# Fitting a minibinder to a response regulatory domain

A loop methionine sits at the heart of this site on a response regulatory domain-containing protein from Flavobacteriaceae, with leucines and acidic side chains nearby. All structures here are computed, and each swap's effect is inferred from those predictions rather than measured.

The target: MNNKENLKILLTDDDPDDRDLFKEAISELNLKHPVEYCVNGLELLERLKSGGENPDLIFLDLNMPMLSGVETLEEIRKDPRFKNIPIIAIYSTSSSEADHKKTFLSGANAYVTKPVCFKQLKLLLEKVIETDWSKQIADSNMETFVISISK

The starting 66-residue minibinder: SELSEEAREFLRKAIDKLLDGKLTAEDLEEVMEIIEKEIKKYPDKEVAERLKNFYEYLKKKLEEMQ

This is the structural model for those sequences.
């Protein structure tokens, strides 16, 4: 029961359809959290380096073309101003334990499979927003890192 | 990864310059040329579309600098 209201959420995903679905899911769940969108890792880095207030939570798609999500993660974590922002890494369709470990070591706080439908996206949003990220980050390990979305 | 090592190296250089406040229009033009070459390497429509979207992002950024 932590700070669920007024979370500043940032989503970075290069697929406009995925961004539109995210917008729709926020609206349908009647979530009042402001959401900012970036279309690639370069825009995200520019926003963080030159922007005003930090986001409270970042959703980061790992499957992006020119600057991969992992490369973007690594650049973000180089700056101490951004070390404590929770970052939920989203991977597309398949991942290995090696991919999970690499993403964890690069500084992501959670790893989730990209929702394949609108229902799963809503479940993901509910779970992530209800999570106590201060505790999750403090207790972080590989067993709690991967988020499973059940039906 | 979807990108060649050459393309990733050029992108990393551009990002370093961005973070140092030294990114120029010429830097953007060089990255855009590399992306055009990458698009030709990928017959997969999905990959090519994603690279085209990134190219269009860079084009808008270049216009903002001029």
């Amino acid at each position: 029961m932590n700070n669920k209201e007024n979370l500043k959420i940032l989503l970075t995903d290069d697929d406009p359809d995925d961004r539109d679905l995210f917008k729709e899911a926020i609206s349908e769940l009647n979530l009042k959290h402001p959401v900012e969108y970036c279309v690639n890792g370069l825009e995200l880095l520019e926003r963080l380096k030159s922007g005003g207030e930090n986001p409270d939570l970042i959703f980061l798609d790992l499957n992006m073309p020119m600057l991969s999500g992992v490369e973007t993660l690594e650049e973000i974590r180089k700056d101490p101003r951004f070390k404590n922002i929770p970052i939920i890494a989203i991977y597309s369709t398949s991942s290995s334990e090696a991919d999970h470990k690499k993403t964890f070591l690069s500084g992501a706080n959670a790893y989730v499979t990209k929702p394949v439908c609108f229902k799963q996206l809503k479940l993901l949003l509910e779970k992530v927003i209800e999570t106590d990220w201060s505790k999750q980050i403090a207790d972080s390990n590989m067993e709690t890192f991967v988020i499973s979305i059940s039906k | 990864s979807e990108l060649s090592e050459e393309a990733r190296e050029f992108l990393r250089k551009a990002i370093d310059k961005l973070l140092d406040g030294k990114l120029t229009a010429e830097d953007l033009e060089e990255v855009m040329e590399i992306i055009e070459k990458e698009i030709k390497k990928y017959p997969d429509k999905e990959v090519a579309e994603r690279l085209k979207n990134f190219y269009e992002y860079l084009k808008k950024k270049l216009e903002e600098m001029q």

Binder residues L3, L11, I35, L51 and F54 initially surround that methionine, target M66. Each candidate makes swaps in the baseline, meaning the best binder so far.

## L19->F/V31->G/R50->Y

Binder L19 grazes target K49 and E75, while V31 has no lasting contact. R50, on helix 3, forms a salt bridge with target D14, hydrogen-bonds to the N63 backbone and rests on P65. Is predicted binding gained or reduced?

Reduced, and the baseline stays. The model cannot place this candidate reliably. Tyrosine lacks the charge to pair with target D14, and glycine may loosen helix 2.

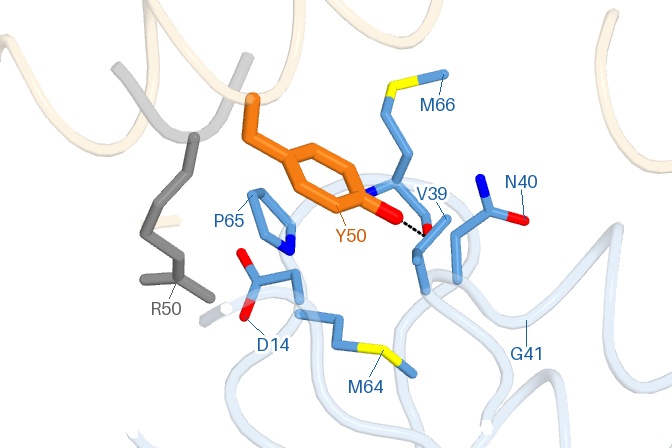
R50->Y, with the old side chain gray, the new one orange, and target residues including D14, P65 and M66 blue. The close-ups each come from a single predicted structure, whose polar contacts are dashed; a bond that most other predictions lack is treated as absent in the text.

## E2->S/L51->Q/L58->E

Binder loop residue E2 brushes target N63 and P65. On helix 3, L51 lies against target M66 and L58 skims target L42. Does the model tolerate these swaps without loss of affinity?

No, predicted affinity falls, and no dependable pose emerges. Polar replacements for the leucines probably suit these greasy neighbours poorly.

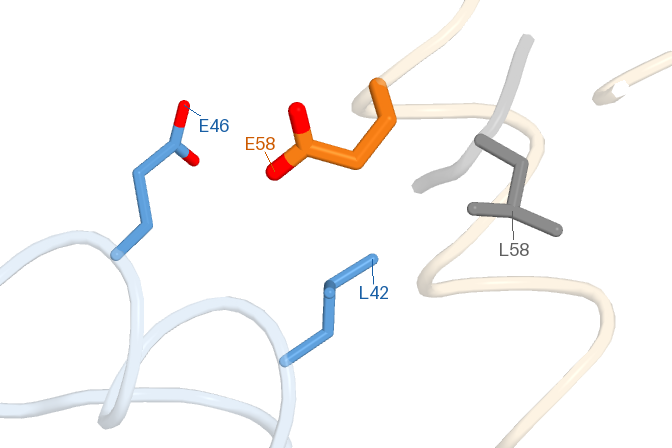
L58->E, overlaid on the earlier pose, beside target L42 and E46.

## L11->I/E46->Y

L11, on helix 1, contacts target M66 and L67; the binder's own E46 has no steady target partner. Do these swaps compromise predicted binding relative to the baseline?

Yes, they do. The placement becomes uncertain, so contacts cannot show which swap is responsible.

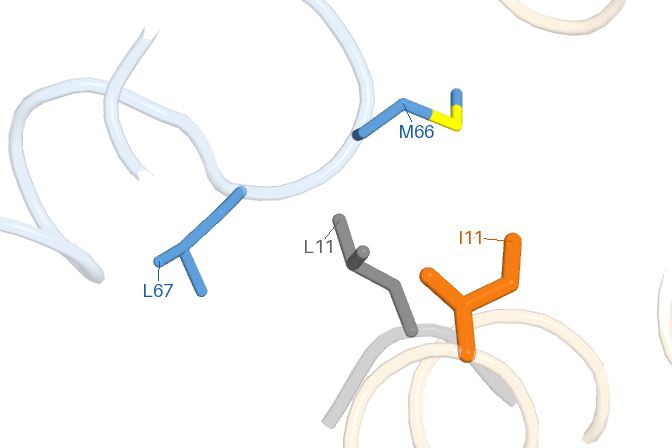
L11->I beside target M66 and L67.

## E2->Q/R8->M

Binder E2 lightly touches target N63 and P65, and R8, on helix 1, just reaches target E71. Can I order this candidate without worrying about losing binding?

No, binding is expected to drop. The model finds no convincing arrangement. Removing a positive charge near target E71 may matter, though such faint contacts explain little.

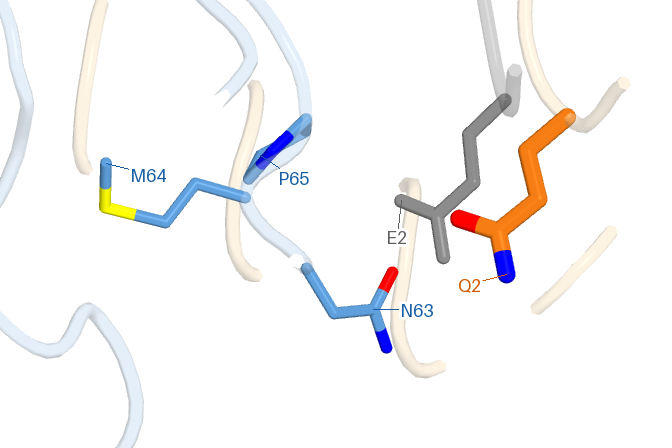
E2->Q, overlaid on the earlier pose, near target N63, M64 and P65.

## L18->F/Y42->E/E64->R

L18, on helix 1, rests against target L42 and E46. Binder Y42, in a loop, and E64, on helix 3, make no lasting target contact. Does modelled binding rise or fall?

It rises, and this becomes the baseline. F18 keeps the same partners, perhaps covering them better with its broad ring. Binder E42 and R64 still lack steady contacts, but could contribute indirectly.

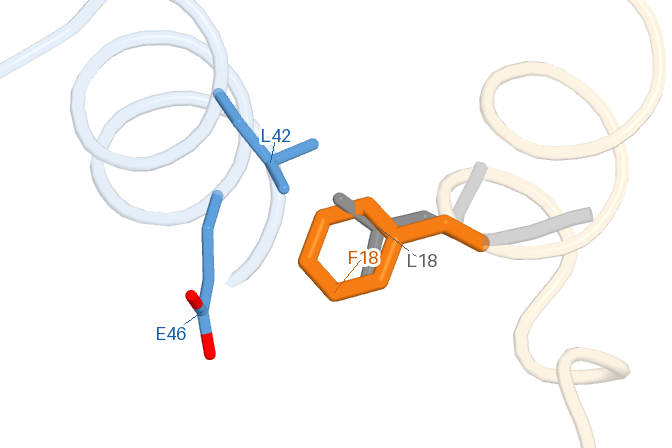
L18->F beside target L42 and E46.

## L19->E/Y57->R

Binder L19 has a backbone hydrogen bond with target K49, and Y57, on helix 3, lies across target V39, N40 and E43. Is the pair tolerated without loss of affinity?

No, predicted affinity falls sharply, leaving no reliable pose. Arginine may be a poor substitute for the flat ring, and glutamate brings another acid toward an acidic surface.

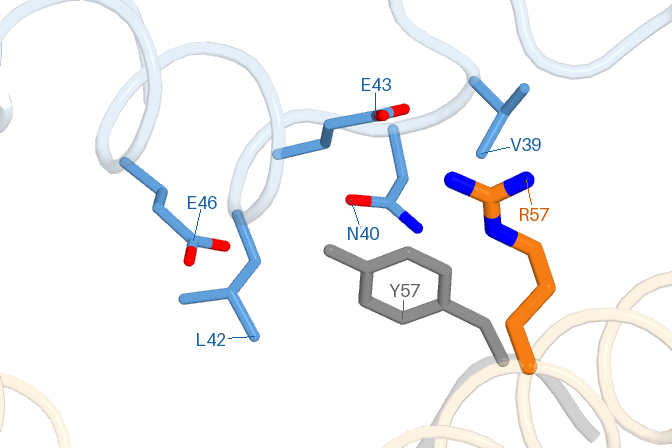
Y57->R, overlaid on the earlier pose, near target V39, N40 and E43.

## L11->I/I35->T

Binder L11 and I35 press on target M66 from helices 1 and 2. Does swapping both compromise binding?

No, predicted binding improves greatly, giving a new baseline. I11 only grazes target M66, while T35 stays against it and binder E38 joins in. Binder I15 also reaches target E75. Since L11->I also appears in an earlier losing candidate, its effect may depend on its companions; here the helices plausibly settle better around the methionine.

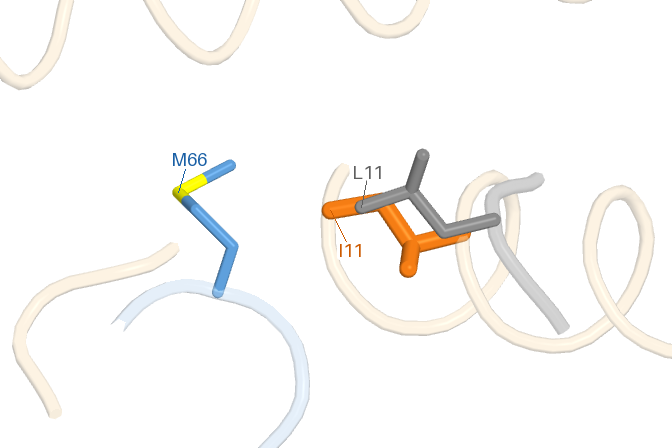
L11->I beside target M66.

## E38->F/R50->P/Y57->M

Binder E38 touches target M66, R50 holds target D14 and the N63 backbone, and Y57 covers target V39, N40 and E43. Can I order these swaps and expect binding to hold?

No, predicted binding drops steeply, and the binder shifts. F38 loses its contact, P50 meets target P65 and M66, and M57 lies on target L42 and E43. Proline gives up arginine's polar bonds and may distort helix 3.

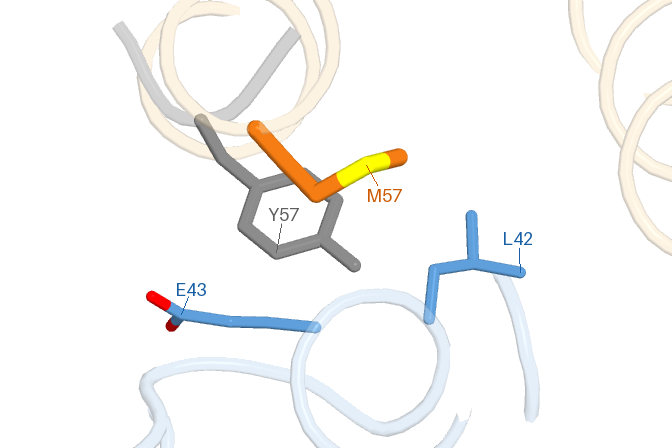
Y57->M near target L42 and E43, with the old binder overlaid on the new pose.

## I34->P/R50->K

I34, on helix 2, leans on target M66, while R50 links target D14 and the N63 backbone. Is predicted binding gained or reduced?

Greatly reduced. P34 loses the methionine, as does binder E38. K50 keeps the salt bridge and touches target P65, but lacks the backbone hydrogen bond. Proline probably disrupts the helix, and lysine's single amine may not span partners as arginine's forked tip does.

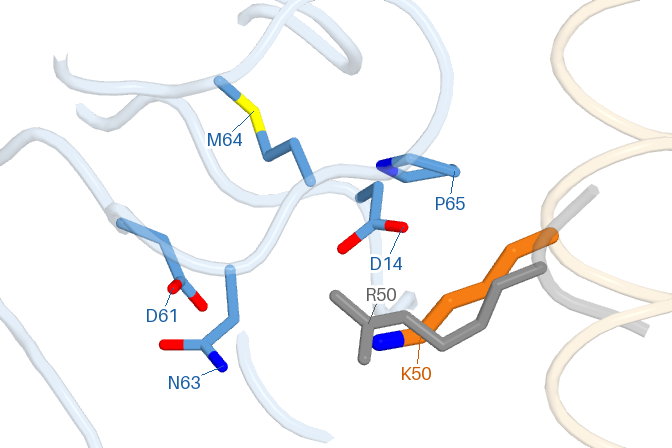
R50->K near target D14, N63 and P65.

## I15->V/K61->F

I15, on helix 1, contacts target L67 and E75; K61, on helix 3, forms a salt bridge with target E46. Are these swaps tolerated?

Yes, predicted affinity even improves, and both enter the baseline. The smaller V15 keeps the same partners. F61 only brushes target E46, but binder R64 takes over the salt bridge and F18 reaches target L45. That rearrangement may explain the gain.

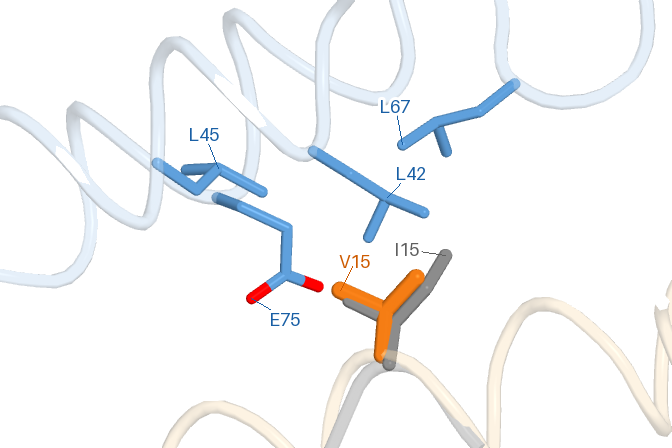
I15->V among target L42, L45, L67 and E75.

## L3->T/Y57->M

Binder loop residue L3 rests on target M66. Y57 covers target V39, N40 and E43, and now hydrogen-bonds to target E46. Do these swaps compromise modelled binding?

Yes, severely, and the candidate has no trustworthy placement. Threonine offers less greasy surface, and methionine has neither tyrosine's ring nor its hydroxyl; either loss could matter.

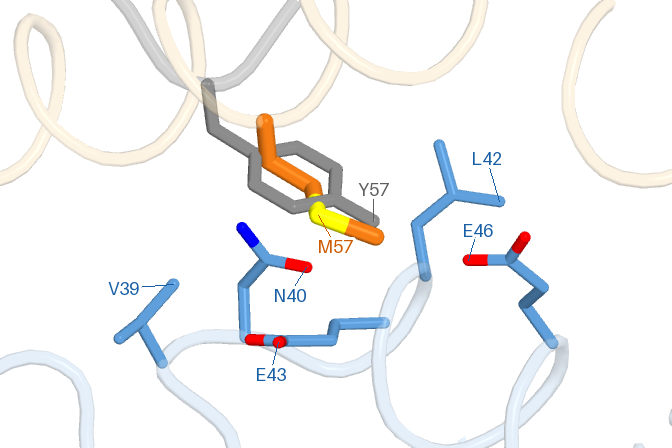
Y57->M near target V39, N40, E43 and E46.

## F18->Y/L19->M/R50->E

Binder F18 contacts target L45 and E46, L19 contacts target K49 and E75, and R50 engages target D14, N63 and P65. Can I order this without risking binding?

No, a large drop is predicted. Y18 trades target L45 for K49, while M19 moves onto target L45. E50 puts a negative charge beside target D14, so repulsion is a likely contributor.

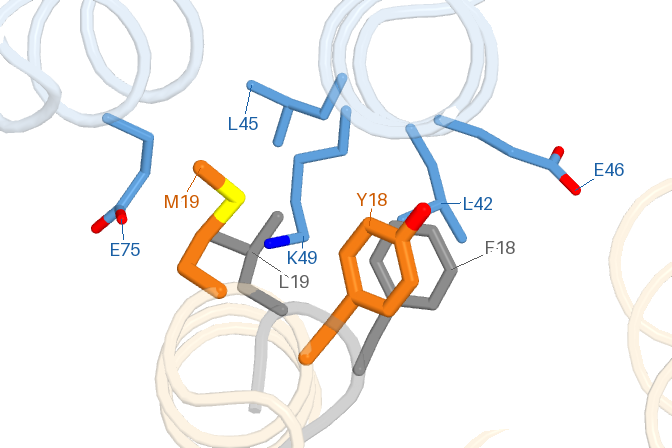
F18->Y/L19->M near target L45, E46, K49 and E75.

## L3->W/Y57->H

Binder L3 touches target M66, and Y57 spans target V39, N40 and E43 while bonding to target E46. Is predicted binding gained or reduced?

Much reduced. W3 touches target P65 and M66. H57 keeps tyrosine's packing partners, but hydrogen-bonds to target N40 instead. Binder I34 and T35 leave target M66, suggesting that bulky tryptophan or shorter histidine disturbs the fit.

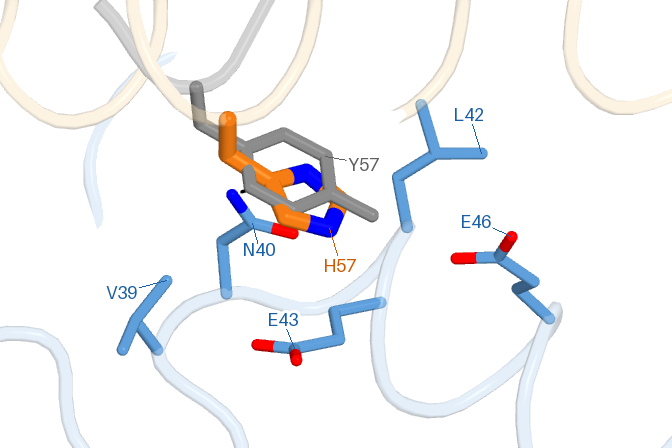
Y57->H near target V39, N40, E43 and E46.

## I11->F/F18->K/N53->H

Binder I11 skims target M66, F18 lies on target L45 and E46, and N53, on helix 3, has no steady contact. Does affinity survive these swaps?

No, the predicted loss is large, with no credible pose. Lysine may serve target L45 poorly despite the neighbouring acid, and phenylalanine may crowd binder position 11.

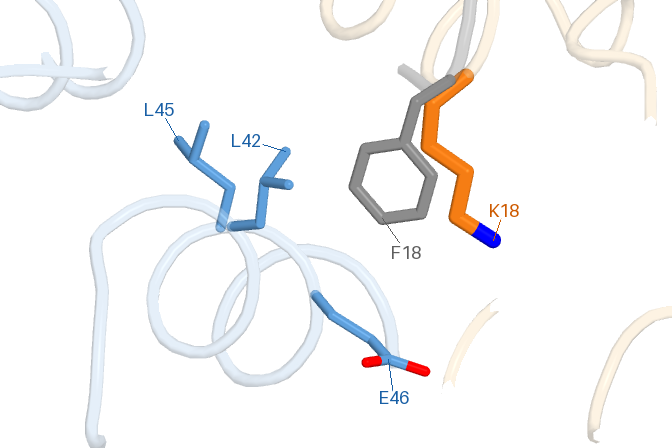
F18->K, overlaid on the earlier pose, near target L42, L45 and E46.

## L19->F/L58->I/F61->D

Binder L19 rests on target K49 and E75, while L58 and F61 graze target L42 and E46, respectively. Does this candidate compromise predicted binding?

Yes, it falls below the baseline. F19 adds contact with target L45, and I58 changes little. D61 sits near target E46, which loses its salt bridge to binder R64; that electrostatic cost probably outweighs any extra packing.

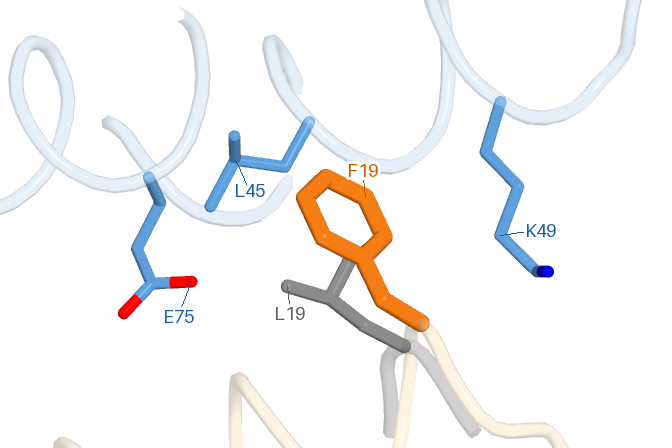
L19->F beside target L45, K49 and E75.

## R50->K/F54->L

On helix 3, R50 engages target D14, N63 and P65, and F54 spans target N40, L42 and M66. Can I order this pair without worrying about binding?

No, binding is expected to fall sharply. K50 again keeps the salt bridge without the backbone hydrogen bond, and L54 reaches only target M66, which binder T35 and E38 leave. Preserving charge and greasiness seems insufficient without the original shapes.

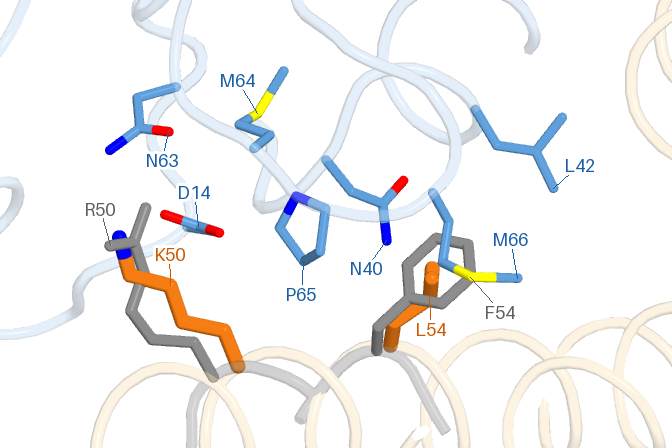
R50->K/F54->L near target D14, N40, L42, N63 and M66.

## L19->Y/R50->N/R64->K

Binder L19 contacts target K49 and E75, while R50 and R64 form salt bridges with target D14 and E46, respectively. Is modelled binding gained or reduced?

Heavily reduced. Y19 retains only target K49, N50 scarcely reaches target D14 and P65, and K64 has no steady partner. Losing both salt bridges is the likeliest explanation.

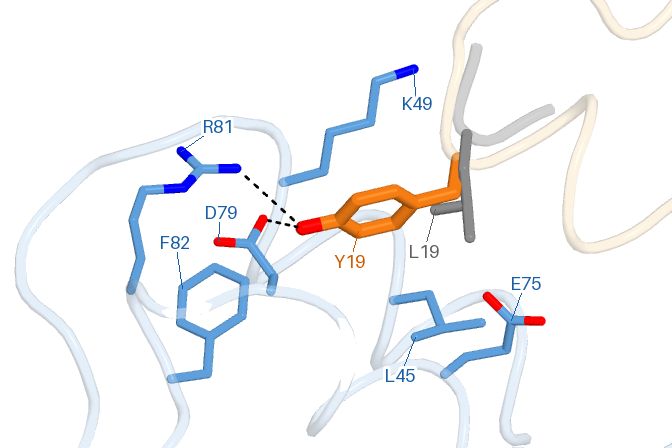
L19->Y near target L45, K49 and E75.

## What this target wants

The best design carries L18->F/Y42->E/E64->R, L11->I/I35->T and I15->V/K61->F, and is predicted to bind far better than the start, in a confidently modelled pose.

Its sequence: SELSEEAREFIRKAVDKFLDGKLTAEDLEEVMEITEKEIKKEPDKEVAERLKNFYEYLKKFLERMQ

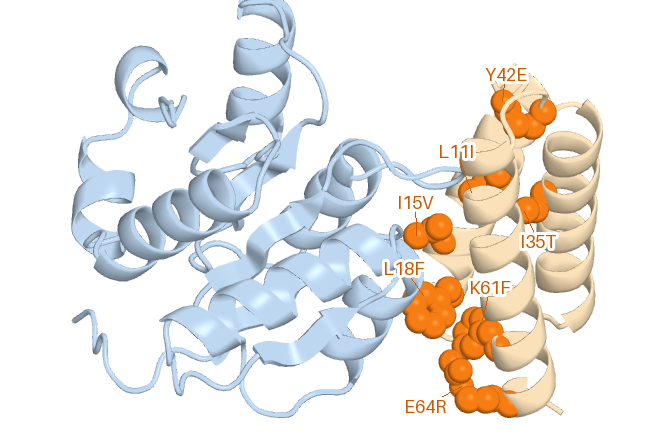
The final complex, with the target pale blue, the binder pale orange and side chains that differ from the start as orange spheres.

Because the swaps come in groups, individual preferences remain inferences. The predictions favor enclosing target M66 with mostly nonpolar surface, supplied by binder L3, I34, L51 and F54 alongside T35 and E38. They favor arginine at binder position 50, reaching both target D14 and the N63 backbone; every candidate replacing it fares worse, even with lysine.

They also favor binder rings: F54 across target N40, L42 and M66, Y57 over target V39, N40 and E43, and F18 on target L45 and E46. Aliphatic V15 and L19 suit the stretch around target L67, E75 and K49, while target E46 accepts a hydrogen bond from Y57 and a salt bridge from R64.

The predictions argue against acids facing target D14 or E46, proline in the contacting helices, and giving up those rings.